The target is a thioesterase domain-containing protein from Negativicutes, and the sequence shown may be just one domain of it. The binder is a nanobody, numbered sequentially along its chain rather than by an antibody scheme.

Target sequence: MDFPLTQRQQEIIRFYHLNPFIEYLHAAVVPKPDGTVELRLTIEPEHTNLYNIVHGGVLMTLVDTAMGAAALARNKKVVTMSLSMDFMHAVPLAKTIIATGICLHDGKHAMTLESEIKDEDGKIYAKGHGTFYVLGKFLEDEE

Starting nanobody: DVQLQASGGGSVQAGGSLRLSCVASQNILADAQAGWYRQVPGSQRERVALIGSYRIYYAGSVEGRFTISRDNAKNSIYLQMNNLKPEDSAVYYCRAIYYGDYWGQGTQVTVSS

The site on the target spans helical residues such as H17, L18, P20, E23 and Y24, strand residues A28 to P31, and loop residues M1, H26 and E44. All structures and binding changes here are computed predictions, not measurements. Each design is compared with the template, the best design up to that point.

What do S53N and Y54F do to the starting nanobody's CDR2? Both original residues hydrogen-bond through their backbones to target E23, while Y54 also rests on L18, P20 and E23 and bonds to the L18 backbone. The design is predicted to bind more tightly and becomes the template. F54 gives up the L18 bond but keeps the packing and reaches N19. In CDR3, Y98 gains a backbone bond with target V29, and D101 bonds to T42. Neither edit can claim the gain alone.

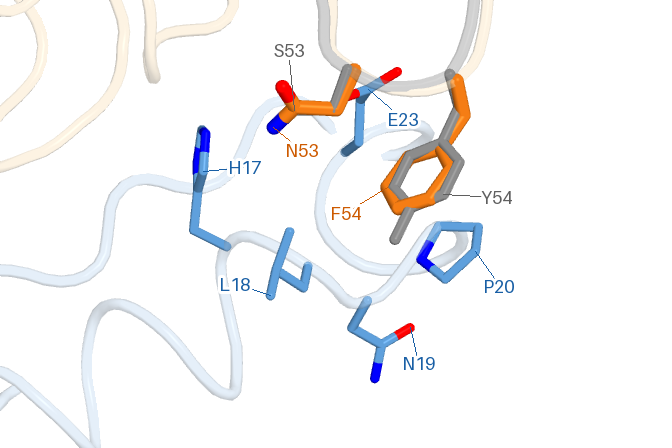
S53N and Y54F near target H17, L18, N19, P20 and E23, with old side chains gray, new ones orange and target residues blue. Dashes in these pictures mark polar contacts in a single prediction; the discussion ignores those that don't recur across predictions.

How does the template respond to L50N and R55F, also in CDR2? L50 lies against target H26, and R55 only grazes E23 and Y24. The pair is predicted to boost binding, and both edits are carried forward. N50 stays on H26, while F55 packs against P20, E23 and Y24 and adds a backbone bond to E23. Framework Y37 gains a bond to H26, although the new CDR3 bonds lapse. A second ring covering this helical surface is a plausible reason, but the edits are not separated.

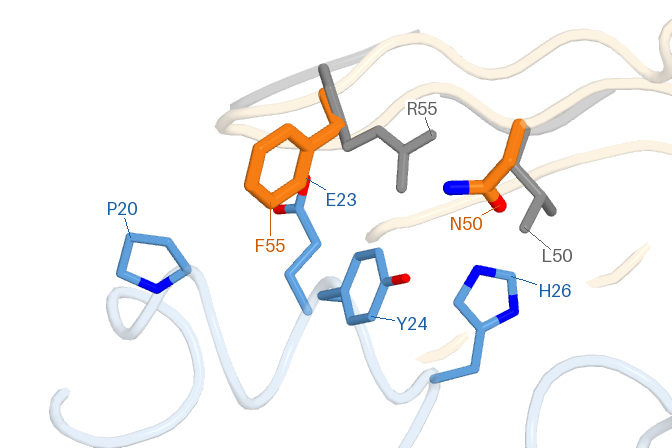
L50N and R55F beside target P20, E23, Y24 and H26.

What happens in CDR1 with D31P and Q33G? The D31 backbone bonds to target H17, and Q33 packs on E23 and H26 and bonds to the E23 backbone. This design underperforms badly in silico. Neither new residue holds a steady contact, and binder I97 slips off H26. Proline restricts the backbone and glycine removes a side chain, so either could unsettle the loop.

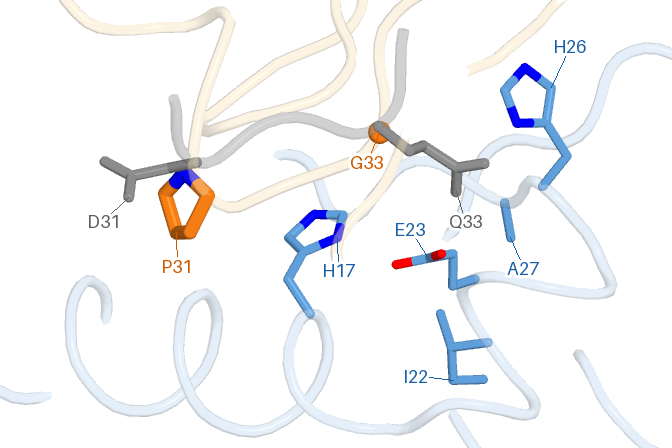
D31P and Q33G with target H17, E23 and H26.

And if F54M is combined with R95S? F54 covers target L18, P20 and E23, while R95 in CDR3 forms a salt bridge with E44. The edits are expected to reduce affinity sharply. No reliable bound arrangement emerges, so new contacts cannot be described. Losing the ring, the positive charge or both may be responsible.

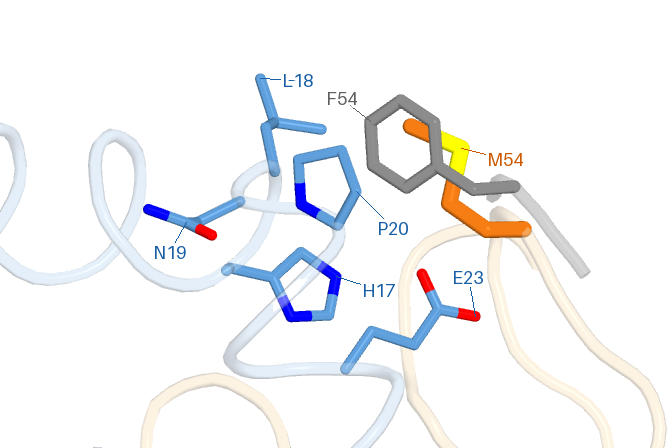
F54M with target L18, P20 and E23.

Where do N50Q and Y98N lead? N50 touches target H26, and Y98 leans on H17. The design is predicted to bind much more weakly. Q50 still meets H26, but N98 merely brushes H17 and V29. Binder Q33 and Y37 lose contacts, and binder D1 comes near the like-charged target D2. A small amide probably cannot replace a ring against histidine, though Q50 may share the blame.

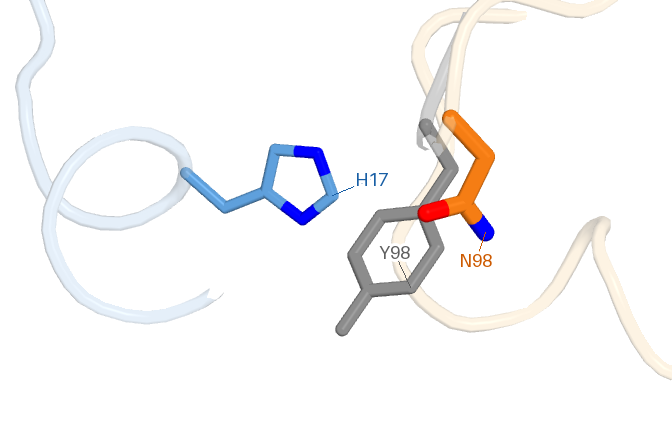
Y98N beside target H17.

What about G100L and D101A in CDR3? G100 skims target A28, V29 and V30, and D101 sits lightly by A28 and T42. Together they are predicted to diminish binding greatly. L100 packs on V30, but A101 has no lasting contact and binder Y37 loses its bond to H26. The loop may need a small residue at 100 or the aspartate at 101, even though neither touches much.

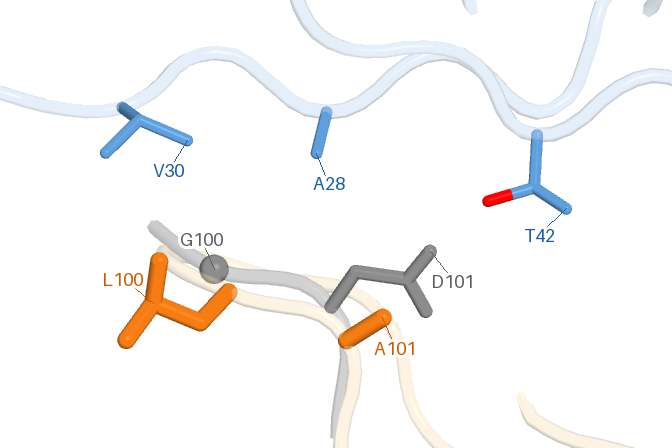
G100L and D101A near target A28, V30 and T42.

How do F54Y and G100S fare together? F54 sits on target L18, P20 and E23, and G100 lies loosely along A28 to V30. Predicted binding is about unchanged, so the template stays. Y54 recovers the bond to the L18 backbone, S100 just brushes A28, and Y98 bonds to V29 again. The ring is preserved and serine is small, which may explain the tolerance.

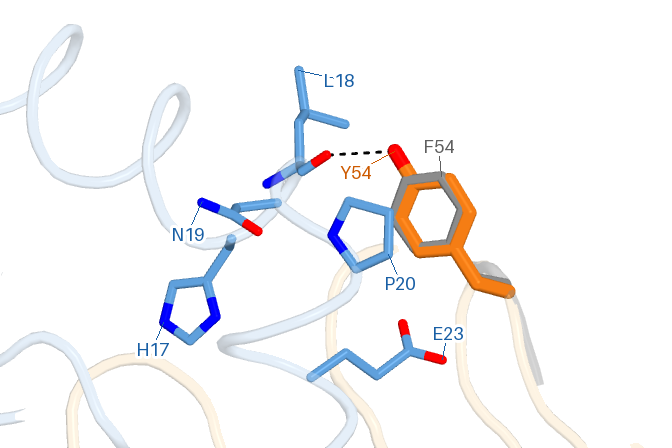
F54Y with target L18, P20 and E23.

What follows from F54I with R95E? The F54 ring spans target L18, P20 and E23, and R95 pairs with E44. The design is expected to reduce affinity by a wide margin. I54 no longer reaches L18. E95 forms no salt bridge and turns to H26, which binder N50 leaves. Shrinking the side chain at 54 and placing an acid near acidic E44 are both plausible costs.

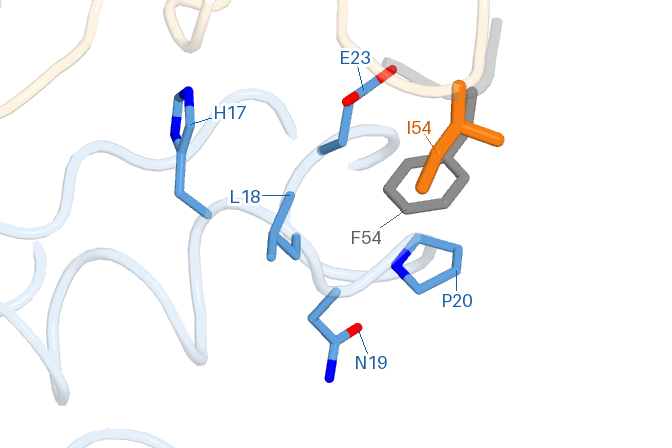
F54I with target L18, P20 and E23.

What does Y99D do on its own? Y99 in CDR3 rests against target M1 and I13. The design outperforms the template in silico and replaces it. D99 touches the same residues, and neighbouring Y98 regains its backbone bond with V29. A smaller side chain may let the loop settle against the strand. However, that bond appeared earlier without a gain, so the contacts do not fully explain the result.

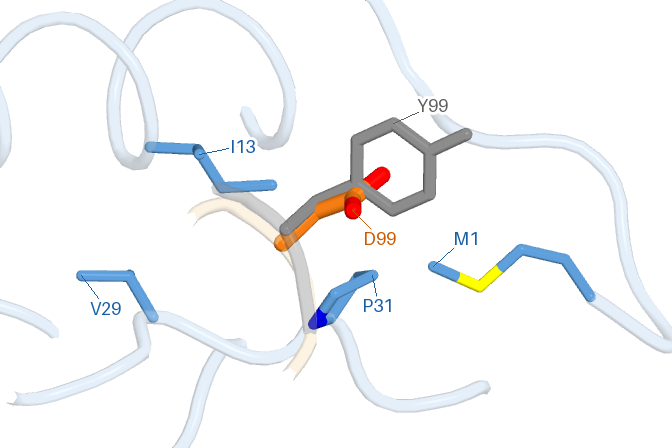
Y99D near target M1, I13, V29 and P31.

How does this template take I97F and G100S? I97 in CDR3 packs on target H26 and A28, while G100 grazes A28 and V30. The design is predicted to bind far more weakly. F97 keeps H26 but loses A28, and binder N50 comes off H26, although N53 gains a bond to the H17 backbone. S100 changes little and was tolerated in another pairing, so a poor fit of the larger ring at 97 is the likelier cause.

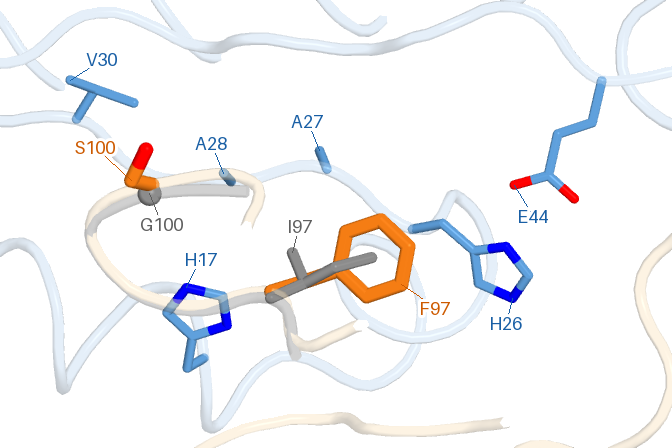
I97F and G100S with target H26, A28 and V30.

What is the effect of G52S plus F54R? G52 in CDR2 is only just in contact with target E23, and F54 covers L18, P20 and E23. A large drop in affinity is expected. S52 bonds to E23, but R54 misses L18, positions 53 to 55 all lose their backbone bonds to E23, and N50 leaves H26. Either edit could have displaced the loop, and the new bond does not appear to compensate.

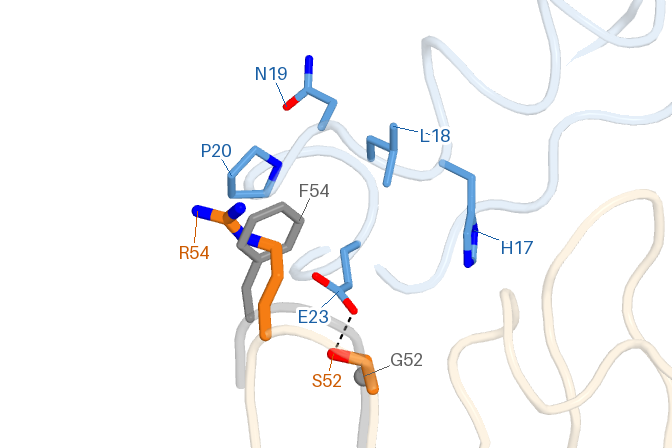
G52S and F54R near target L18, P20 and E23.

Suppose tyrosine returns at two positions, through F54Y and D99Y? F54 packs on target L18, P20 and E23, and D99 on M1 and I13. This design underperforms in silico. Both tyrosines keep that packing, Y54 bonds to the L18 backbone, and binder D31 bonds to H17. Y98, however, loses its backbone bonds to H17 and V29, suggesting that bulk at 99 hampers its neighbour.

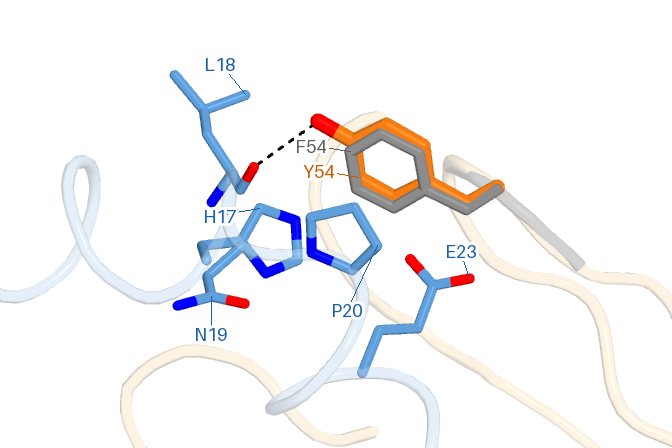
F54Y beside target H17, L18, P20 and E23.

What does F54Y do alone? The phenylalanine again starts on target L18, P20 and E23. The design performs about as well as the template in silico and is not kept. Y54 retains those contacts and adds the L18 backbone bond, to no evident benefit. The hydroxyl seems optional, which points to D99Y as the cause of the previous loss.

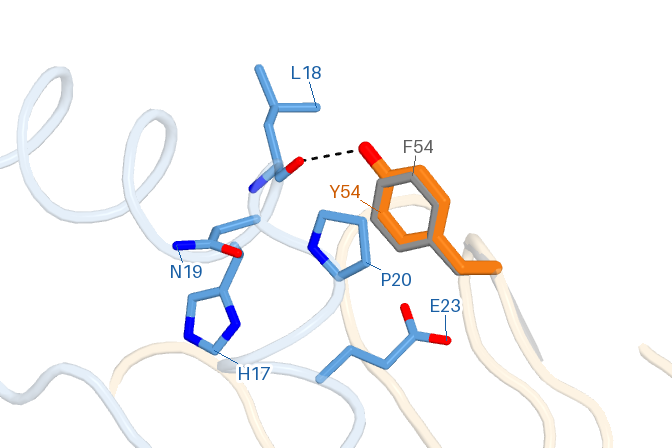
The single edit F54Y with target L18, P20 and E23.

How about F54K with Y57M? F54 lies across target L18, P20 and E23, while Y57 in CDR2 hardly meets E46. The pair is predicted to diminish binding severely. K54 only brushes E23, despite their opposite charges. M57 packs on Y24 and N53 gains bonds, but F55 loses its E23 bond and N50 leaves H26. Lysine seems a poor substitute for a ring here, though M57 may contribute.

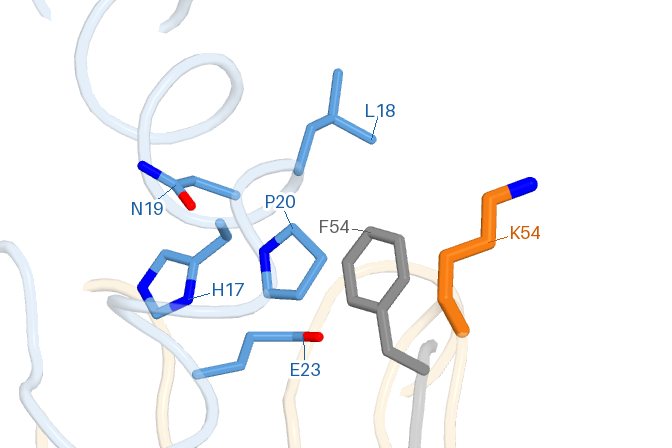
F54K with target L18, P20 and E23.

What comes of G52R by itself? G52 makes only glancing contact with target E23. The design underperforms by a wide margin in silico, and its placement on the target is too uncertain to interpret. Arginine may not fit, or the loop may need the backbone freedom of glycine.

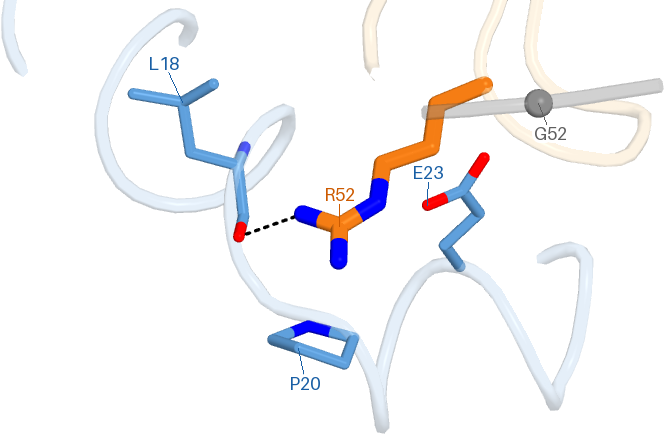
G52R near target L18, P20 and E23.

What changes with Q33N? Q33 in CDR1 packs on target E23 and H26 and hydrogen-bonds to H26 and the E23 backbone. Expected affinity stays roughly level, and the template stands. N33 loses the H26 packing but keeps both bonds, so the shorter amide appears to reach far enough.

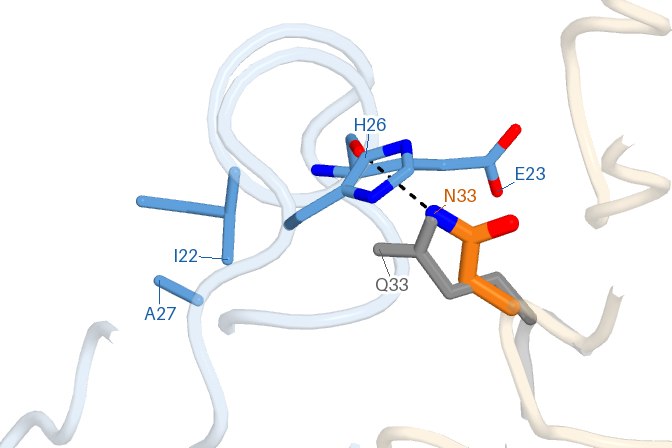
Q33N beside target E23 and H26.

And Q33L? This replaces the same glutamine, which both packs and bonds at target E23 and H26, with a nonpolar residue. Predicted binding is again much the same, and the edit is not kept. L33 packs on both without hydrogen bonds, and framework R47 gains packing on E44. Packing can apparently stand in for polar contacts here.

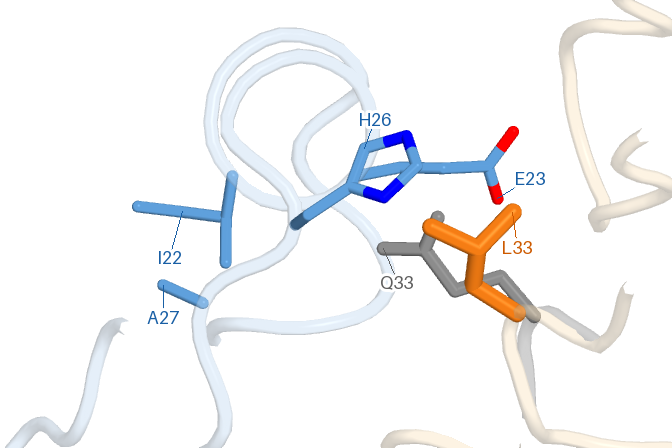
Q33L beside target E23 and H26.

The best design overall carries L50N, S53N, Y54F, R55F and Y99D. It is predicted to bind far more tightly than the starting nanobody, with a confidently modelled interface.

Final nanobody: DVQLQASGGGSVQAGGSLRLSCVASQNILADAQAGWYRQVPGSQRERVANIGNFFIYYAGSVEGRFTISRDNAKNSIYLQMNNLKPEDSAVYYCRAIYDGDYWGQGTQVTVSS

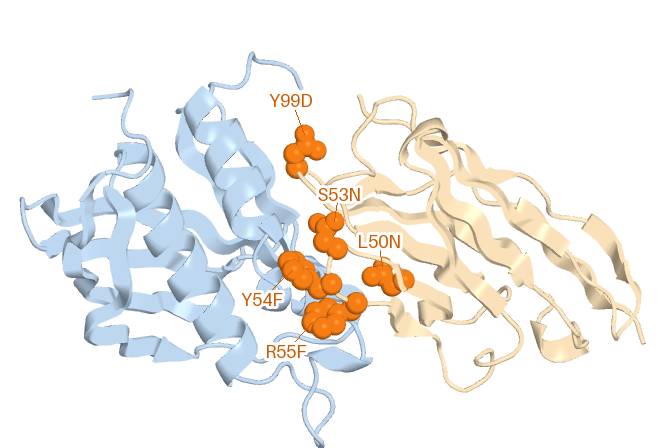
The final complex, with the target pale blue, the binder pale orange and side chains that differ from the start as orange spheres.

The predictions favor a binder that covers the target's L18, P20, E23 and Y24 with rings at 54 and 55, while the CDR2 backbone bonds to E23. Phenylalanine and tyrosine both serve at 54. Every nonaromatic replacement there fares poorly, though always alongside another edit. Target H26 is surrounded by binder residues 33, 47, 50 and 97, with glutamine, asparagine or leucine acceptable at 33. The acidic E44 and E46 are met by arginines, R95 at the former and R47 at both. In CDR3, the favored arrangement has I97 on H26 and A28, Y98 against H17 and bonded to V29, aspartate rather than tyrosine at 99, and a small residue at 100.

Arginine at 52 is the clearest thing to avoid. Paired edits also argue against removing the charge at 95, enlarging 97 or 100, losing the ring at 98, and combining proline at 31 with glycine at 33.